The target is a secretion system C-terminal sorting domain-containing protein from Bacteroidota: MLSFIGVNMGSKNMLEWVTVSEKEFNYFEIQRSTDAENFVSLGRMKAMNSKNIHFTYVFNDEAPAEGINYYRLKQVDLNGKVEYSEIISIQMGNNKKLSVKNIYPNPTSGQINIDVYSDAETTLEIKLTDLLGKAVYTEKVQAAKGLNVYRVSEEKIPAGMFFVSLFSCDEEGFSYTQKIIRK

The starting design is a 64-residue minibinder: DDEEVFEFDDFTILVKGDKAYVYDEDGDDFDDDDGFEYDAEYEGNSLYLYNDNGYPYVYFDLER

In silico complex, binder last:
Amino acid sequence: MLSFIGVNMGSKNMLEWVTVSEKEFNYFEIQRSTDAENFVSLGRMKAMNSKNIHFTYVFNDEAPAEGINYYRLKQVDLNGKVEYSEIISIQMGNNKKLSVKNIYPNPTSGQINIDVYSDAETTLEIKLTDLLGKAVYTEKVQAAKGLNVYRVSEEKIPAGMFFVSLFSCDEEGFSYTQKIIRK
Amino acid sequence: DDEEVFEFDDFTILVKGDKAYVYDEDGDDFDDDDGFEYDAEYEGNSLYLYNDNGYPYVYFDLER
């Protein structure tokens, strides 16, 4: 059974596939799309079929499109018959300078923690809003390069459902929102 | 000088120096665009075969 996976490596995507020895292919063609309908070729690799050896293939897409990239393998067998792998999708990092890693615990009985990775020193705004969109708490915090952990004390957290939002004061367009439940 | 031959059910790999040549037992030769000849590197217990530009590449375990 063919295994086909992809991993985002920052500005590039790494594709890896392993062939099942009982199926004989002539070659693989790596294809990419931005809409999952119209695919372009990125390259080909001759298939190395064996009953006793699993071959692992690696391809790096060095210049994927921004946003979501869809990938598939066009598998051409020895008779020229074409089969396609499953389509996999990889979301390119759109906010690599800032990434919210986790907001926890959820549900919470008290305080919450917010893990944020930043590629540079920057100022963030933490905003808690109720279900009507009313801000119940706002705080500006400093992020250092690397992993940052922020704690919001329980006295600032509304009971029930609320939203935690993070905004960059320095990077336009960055925002992150997650629903949290306080029991 | 040192040549190694890896025989499989459906193909043979001949390694000469830092190059590998893949021959399909019952099929056609490799496409020239994909490379008949590969750059070859032994790393740990695996043999790696690279296209001219390094991608795609393929590897397999030499052991047992």

The site is an exposed β-strand edge with hydrophobic side chains alongside. The binder's last strand pairs with it, Tyr57 and Tyr59 making backbone hydrogen bonds to target Val58 and Thr56, respectively. Between them, the binder's own Val58 points into a patch formed by target Met45, Met48, Phe55 and Tyr57, while binder Phe8, Phe11 and Phe60 gather around target Phe55. All structures and outcomes here are model predictions, untested by experiment.

The first trial makes the loop substitution Phe8→Met, and computed binding is essentially unchanged. Methionine gives up target Ser50 but still covers Ile53 and Phe55, so a flexible hydrophobic chain seems able to stand in for the ring. The starting sequence remains the working design.

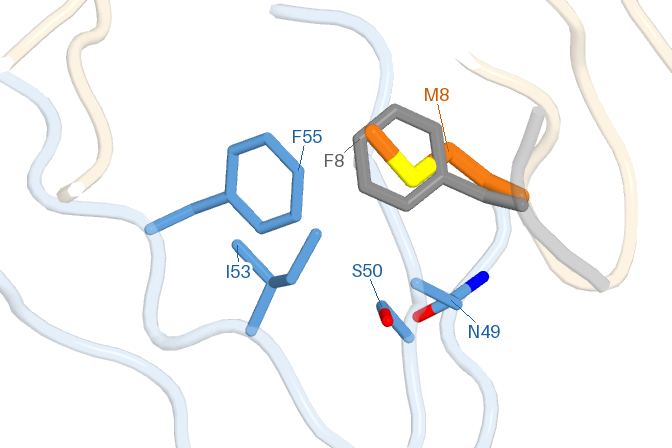
Phe8→Met, with the old side chain in gray, the new one in orange, and target Asn49, Ser50, Ile53 and Phe55 in blue. Each close-up shows one of several predicted models, with close polar atoms joined by dashes; the description keeps to bonds found in a majority of the models.

Tyr38→Gln, in the binder's fourth strand, is neutral in silico and is not kept. The contact with target Met48 disappears, and as the binder shifts, its Tyr55 leaves target Asn60 and its Pro56 leaves target Met45. These contacts appear dispensable here.

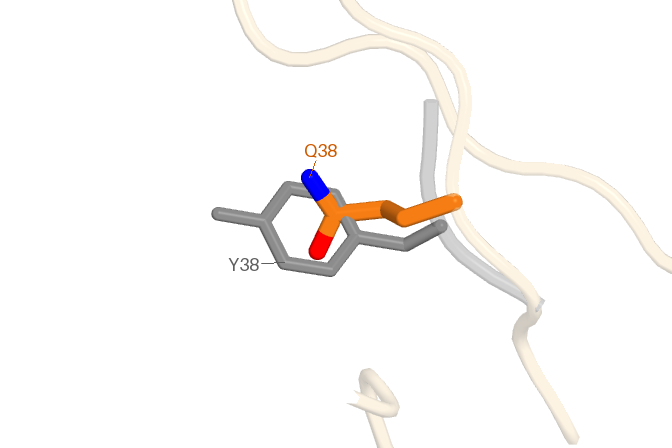
Tyr38→Gln, with no target residue near enough to be drawn.

Val58→Ala, in the pairing strand, is predicted to impair binding. Valine reaches target Met45, Met48, Phe55 and Tyr57, whereas the alanine variant cannot be placed reliably on the target. A lone methyl group probably leaves too much of this hydrophobic patch unfilled.

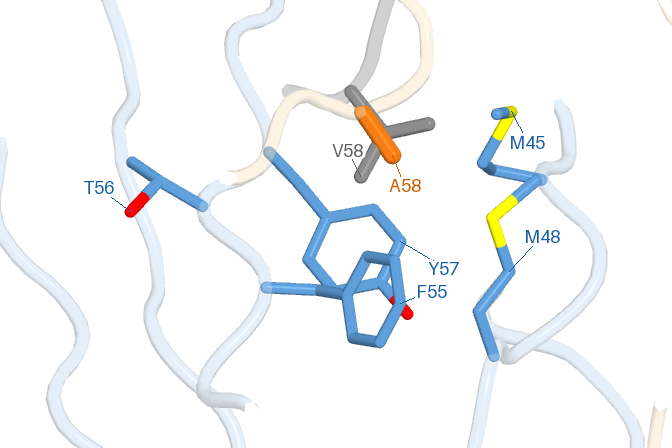
Val58→Ala on the earlier pose, with target Met45, Met48, Phe55, Thr56 and Tyr57.

The next trial combines Phe8→Leu, Phe30→Gln and Tyr59→Ala, and it underperforms in silico. It removes the rings that lie against target Ile53 and Phe55, against Lys46, and against Thr56 and Val58, respectively, and no dependable binding mode remains. Lost packing is a plausible cause, though no single substitution can be blamed.

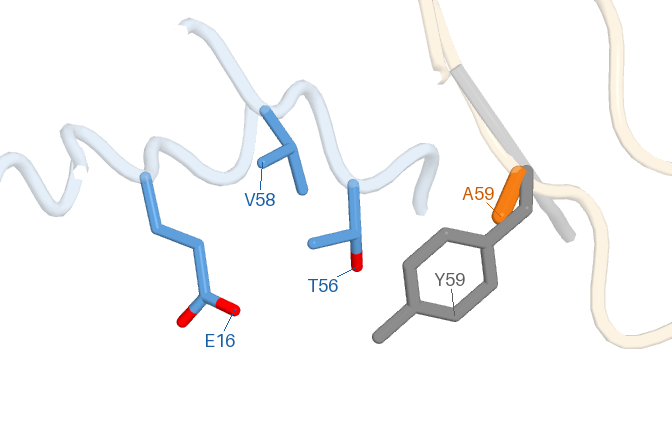
Tyr59→Ala on the earlier pose, with target Glu16, Thr56 and Val58.

With Phe8→Asn, Pro56→Trp and Val58→Phe together, computed binding goes down and the binder's placement becomes uncertain. A polar amide replaces the ring beside target Phe55, while two bulky aromatics replace compact residues next to target Met45. Either lost hydrophobic contact or crowding could be responsible.

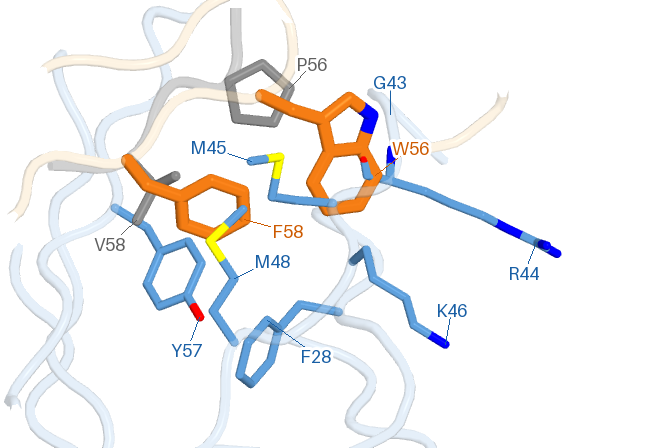
Val58→Phe and Pro56→Trp on the earlier pose, with target residues including Met45, Met48 and Tyr57.

Phe30→Trp, in a binder loop, leaves predicted binding about level. The indole extends the contact from target Lys46 to Tyr27, Arg44 and Met45, and binder Val22 now meets target Met48. The broader footprint brings no evident benefit, so the working design stays as it is.

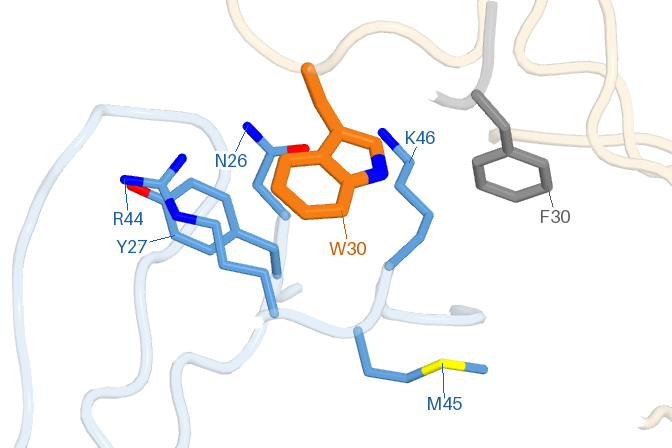
Phe30→Trp beside target Asn26, Tyr27, Arg44, Met45 and Lys46.

Tyr59→Arg is computed to be unfavorable. Tyrosine lies across target Thr56 and Val58, and with arginine no convincing complex emerges. Arginine could make the same backbone hydrogen bond, which suggests that the ring's packing helps hold the paired strands together.

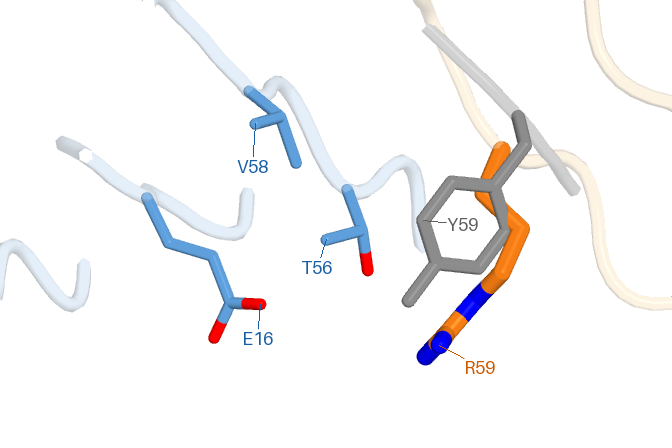
Tyr59→Arg with target Glu16, Thr56 and Val58.

Three loop substitutions, Asp9→Met, Asp10→Glu and Asp29→Leu, together make predicted binding weaker. Binder Asp9 and Asp29 only graze target Lys51 and Lys46, and glutamate preserves the negative charge at position 10, near target Glu24. The variant has no well-defined pose, a result these marginal contacts do not readily explain.

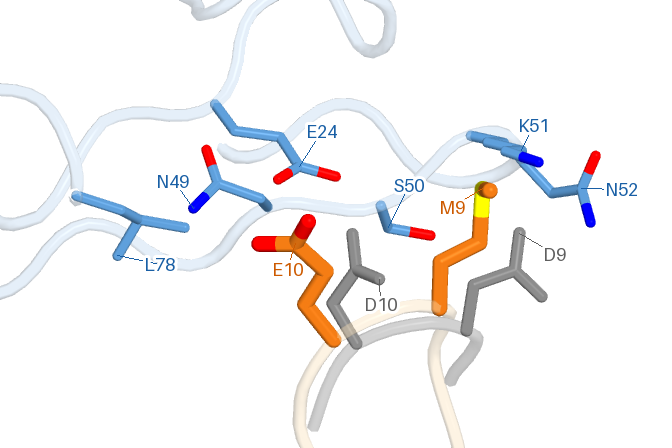
Asp10→Glu and Asp9→Met on the earlier pose, with target residues including Glu24, Ser50 and Lys51.

Tyr55→Thr, in the loop before the pairing strand, outperforms the working design in silico and replaces it. Tyrosine rests on target Phe59 and hydrogen-bonds to Asn60, whereas threonine makes no lasting contact. The binder shifts, its Pro56 moving from target Met45 and Phe59 to Val58 and Asn60, and its Val22 replacing its Tyr38 against target Met48. The gain may come from this reseating, which a smaller side chain could permit.

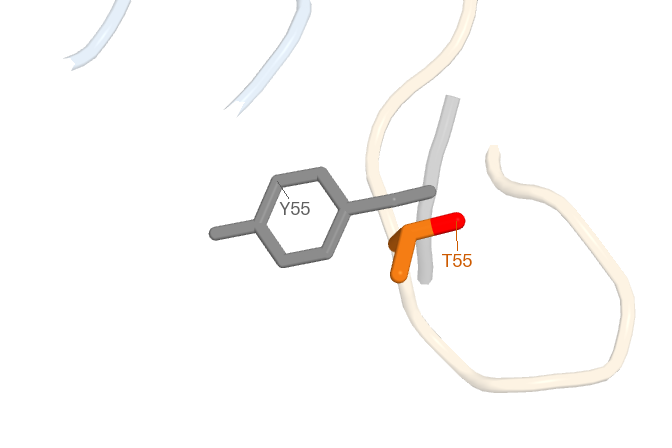
Tyr55→Thr, with no target residue close enough to show.

Tyr59→Arg is tried on this new background, and computed binding goes down. Arginine keeps the backbone pairing and its contact with target Thr56, and it forms a salt bridge to target Glu16, which tyrosine hydrogen-bonds in this pose. Packing against target Val58 and Leu131 is lost, however, and the charge pair apparently cannot make up for it.

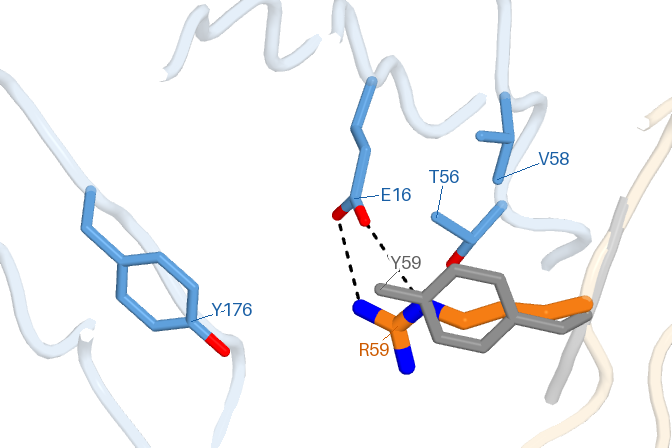
Tyr59→Arg with target Glu16, Thr56, Val58 and Tyr176.

Pro56→Glu, Val58→Ala and Tyr59→Phe, all in the pairing strand, are jointly predicted to impair binding. The pose shifts, with glutamate lying against target Met45 and Phe59. Of valine's partners, alanine retains only target Tyr57, while phenylalanine loses the hydrogen bond to target Glu16 and the contacts with Val58 and Leu131. The thinner packing fits the earlier alanine result, but the three effects cannot be separated.

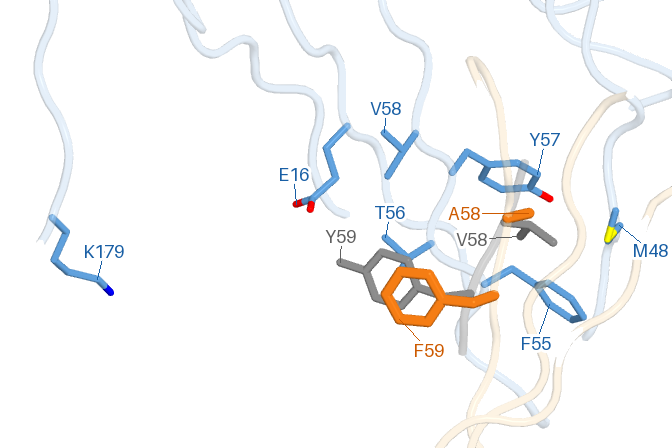
Tyr59→Phe and Val58→Ala among target residues including Glu16, Met48, Phe55, Thr56 and Tyr57.

Asp61→Ser, farther along the same strand, makes no appreciable difference to predicted binding and is not carried forward. Aspartate only brushes target Ile53 and serine has no stable partner, as expected of a peripheral position.

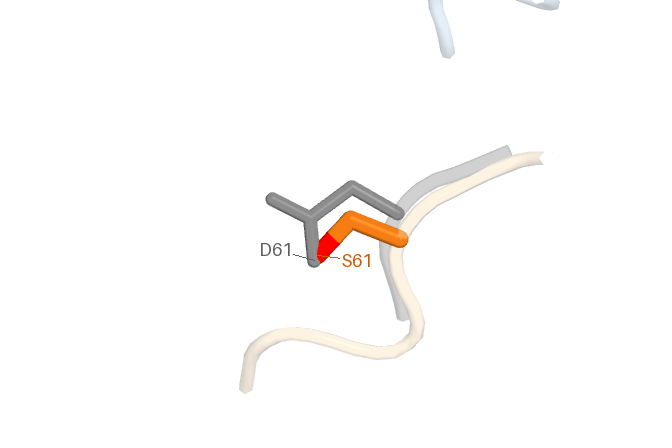
Asp61→Ser, with no target residue within drawing distance.

With Pro56→Lys, predicted binding is stronger, and this becomes the working design. Where proline touches target Val58 and Asn60, lysine runs along Met45 and Phe59 and hydrogen-bonds to the backbone of Arg44. A long aliphatic stem with a polar tip seems well suited to this spot. The binder also shifts so that its Thr55 pairs backbone to backbone with target Asn60, while its Tyr57 lets go of target Met45, Lys46 and Met48.

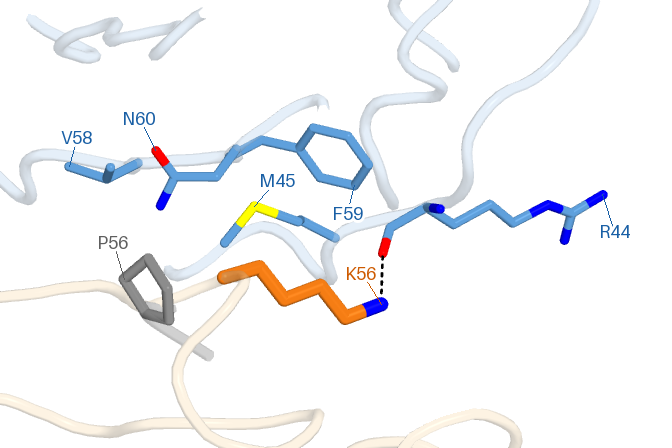
Pro56→Lys with target Arg44, Met45, Val58, Phe59 and Asn60.

The combination of Phe30→Trp, Asp52→Lys and Tyr57→Ser is computed to be favorable, and all three are kept. Tryptophan adds target Met48 to the Lys46 contact, position 52 still has no steady partner, and serine keeps the backbone bond to target Val58 without the ring's packing. Binder Tyr59 regains target Glu16 and Val58, and binder Gly54 hydrogen-bonds to target Asn60, although binder Val58 loses target Phe55. Tryptophan alone was neutral on the starting background, and the credit here cannot be assigned.

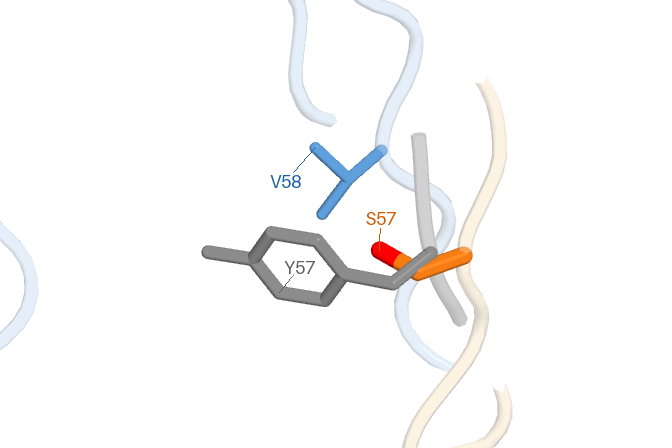
Tyr57→Ser beside target Val58.

Phe8→Asp, Asn53→Ser and Val58→Ile together underperform in silico. Aspartate trades packing on target Ile53 and Phe55 for hydrogen bonds to Ser50 and the backbone of Lys51 and Asn52. Binder position 53 remains without steady contact, and isoleucine adds target Phe55 to valine's partners. Replacing a hydrophobic ring with a charge is a likely cost, though the trial does not isolate it.

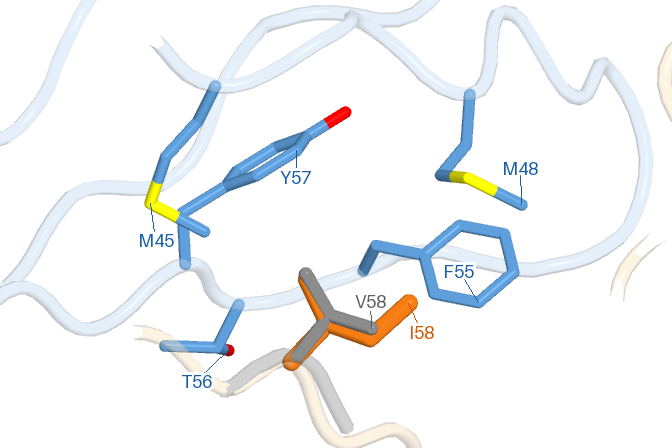
Val58→Ile with target Met45, Met48, Phe55, Thr56 and Tyr57.

The best design carries Phe30→Trp, Asp52→Lys, Tyr55→Thr, Pro56→Lys and Tyr57→Ser. It far outperforms the start in silico, with a confidently modelled interface, and its sequence is: DDEEVFEFDDFTILVKGDKAYVYDEDGDDWDDDDGFEYDAEYEGNSLYLYNKNGTKSVYFDLER

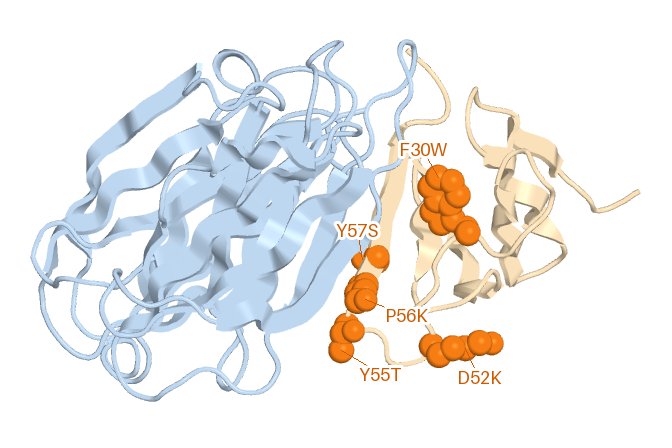
The whole final complex, with the target in pale blue, the binder in pale orange and the substituted side chains as orange spheres.

For this target, the predictions favor a binder strand that pairs with the edge from target Thr56 to Asn60, supported by well-fitted side chains. They favor lysine at binder position 56, reaching past target Met45 to the Arg44 backbone; valine at 58, against target Met48 and Tyr57; and tyrosine at 59, covering target Thr56 and Val58 while bonding to Glu16. Threonine is preferred to tyrosine at binder position 55, and serine can supply the backbone pairing at 57. Around the strand, the favored design covers target Met48, Ile53 and Phe55 with hydrophobic residues at binder positions 8, 11, 22, 30 and 60.

The predictions argue against alanine at binder position 58 and arginine at 59, even when the latter makes a salt bridge. Polar residues at 8 and bulky aromatics at 56 and 58 also look unpromising, though that evidence comes only from combined substitutions.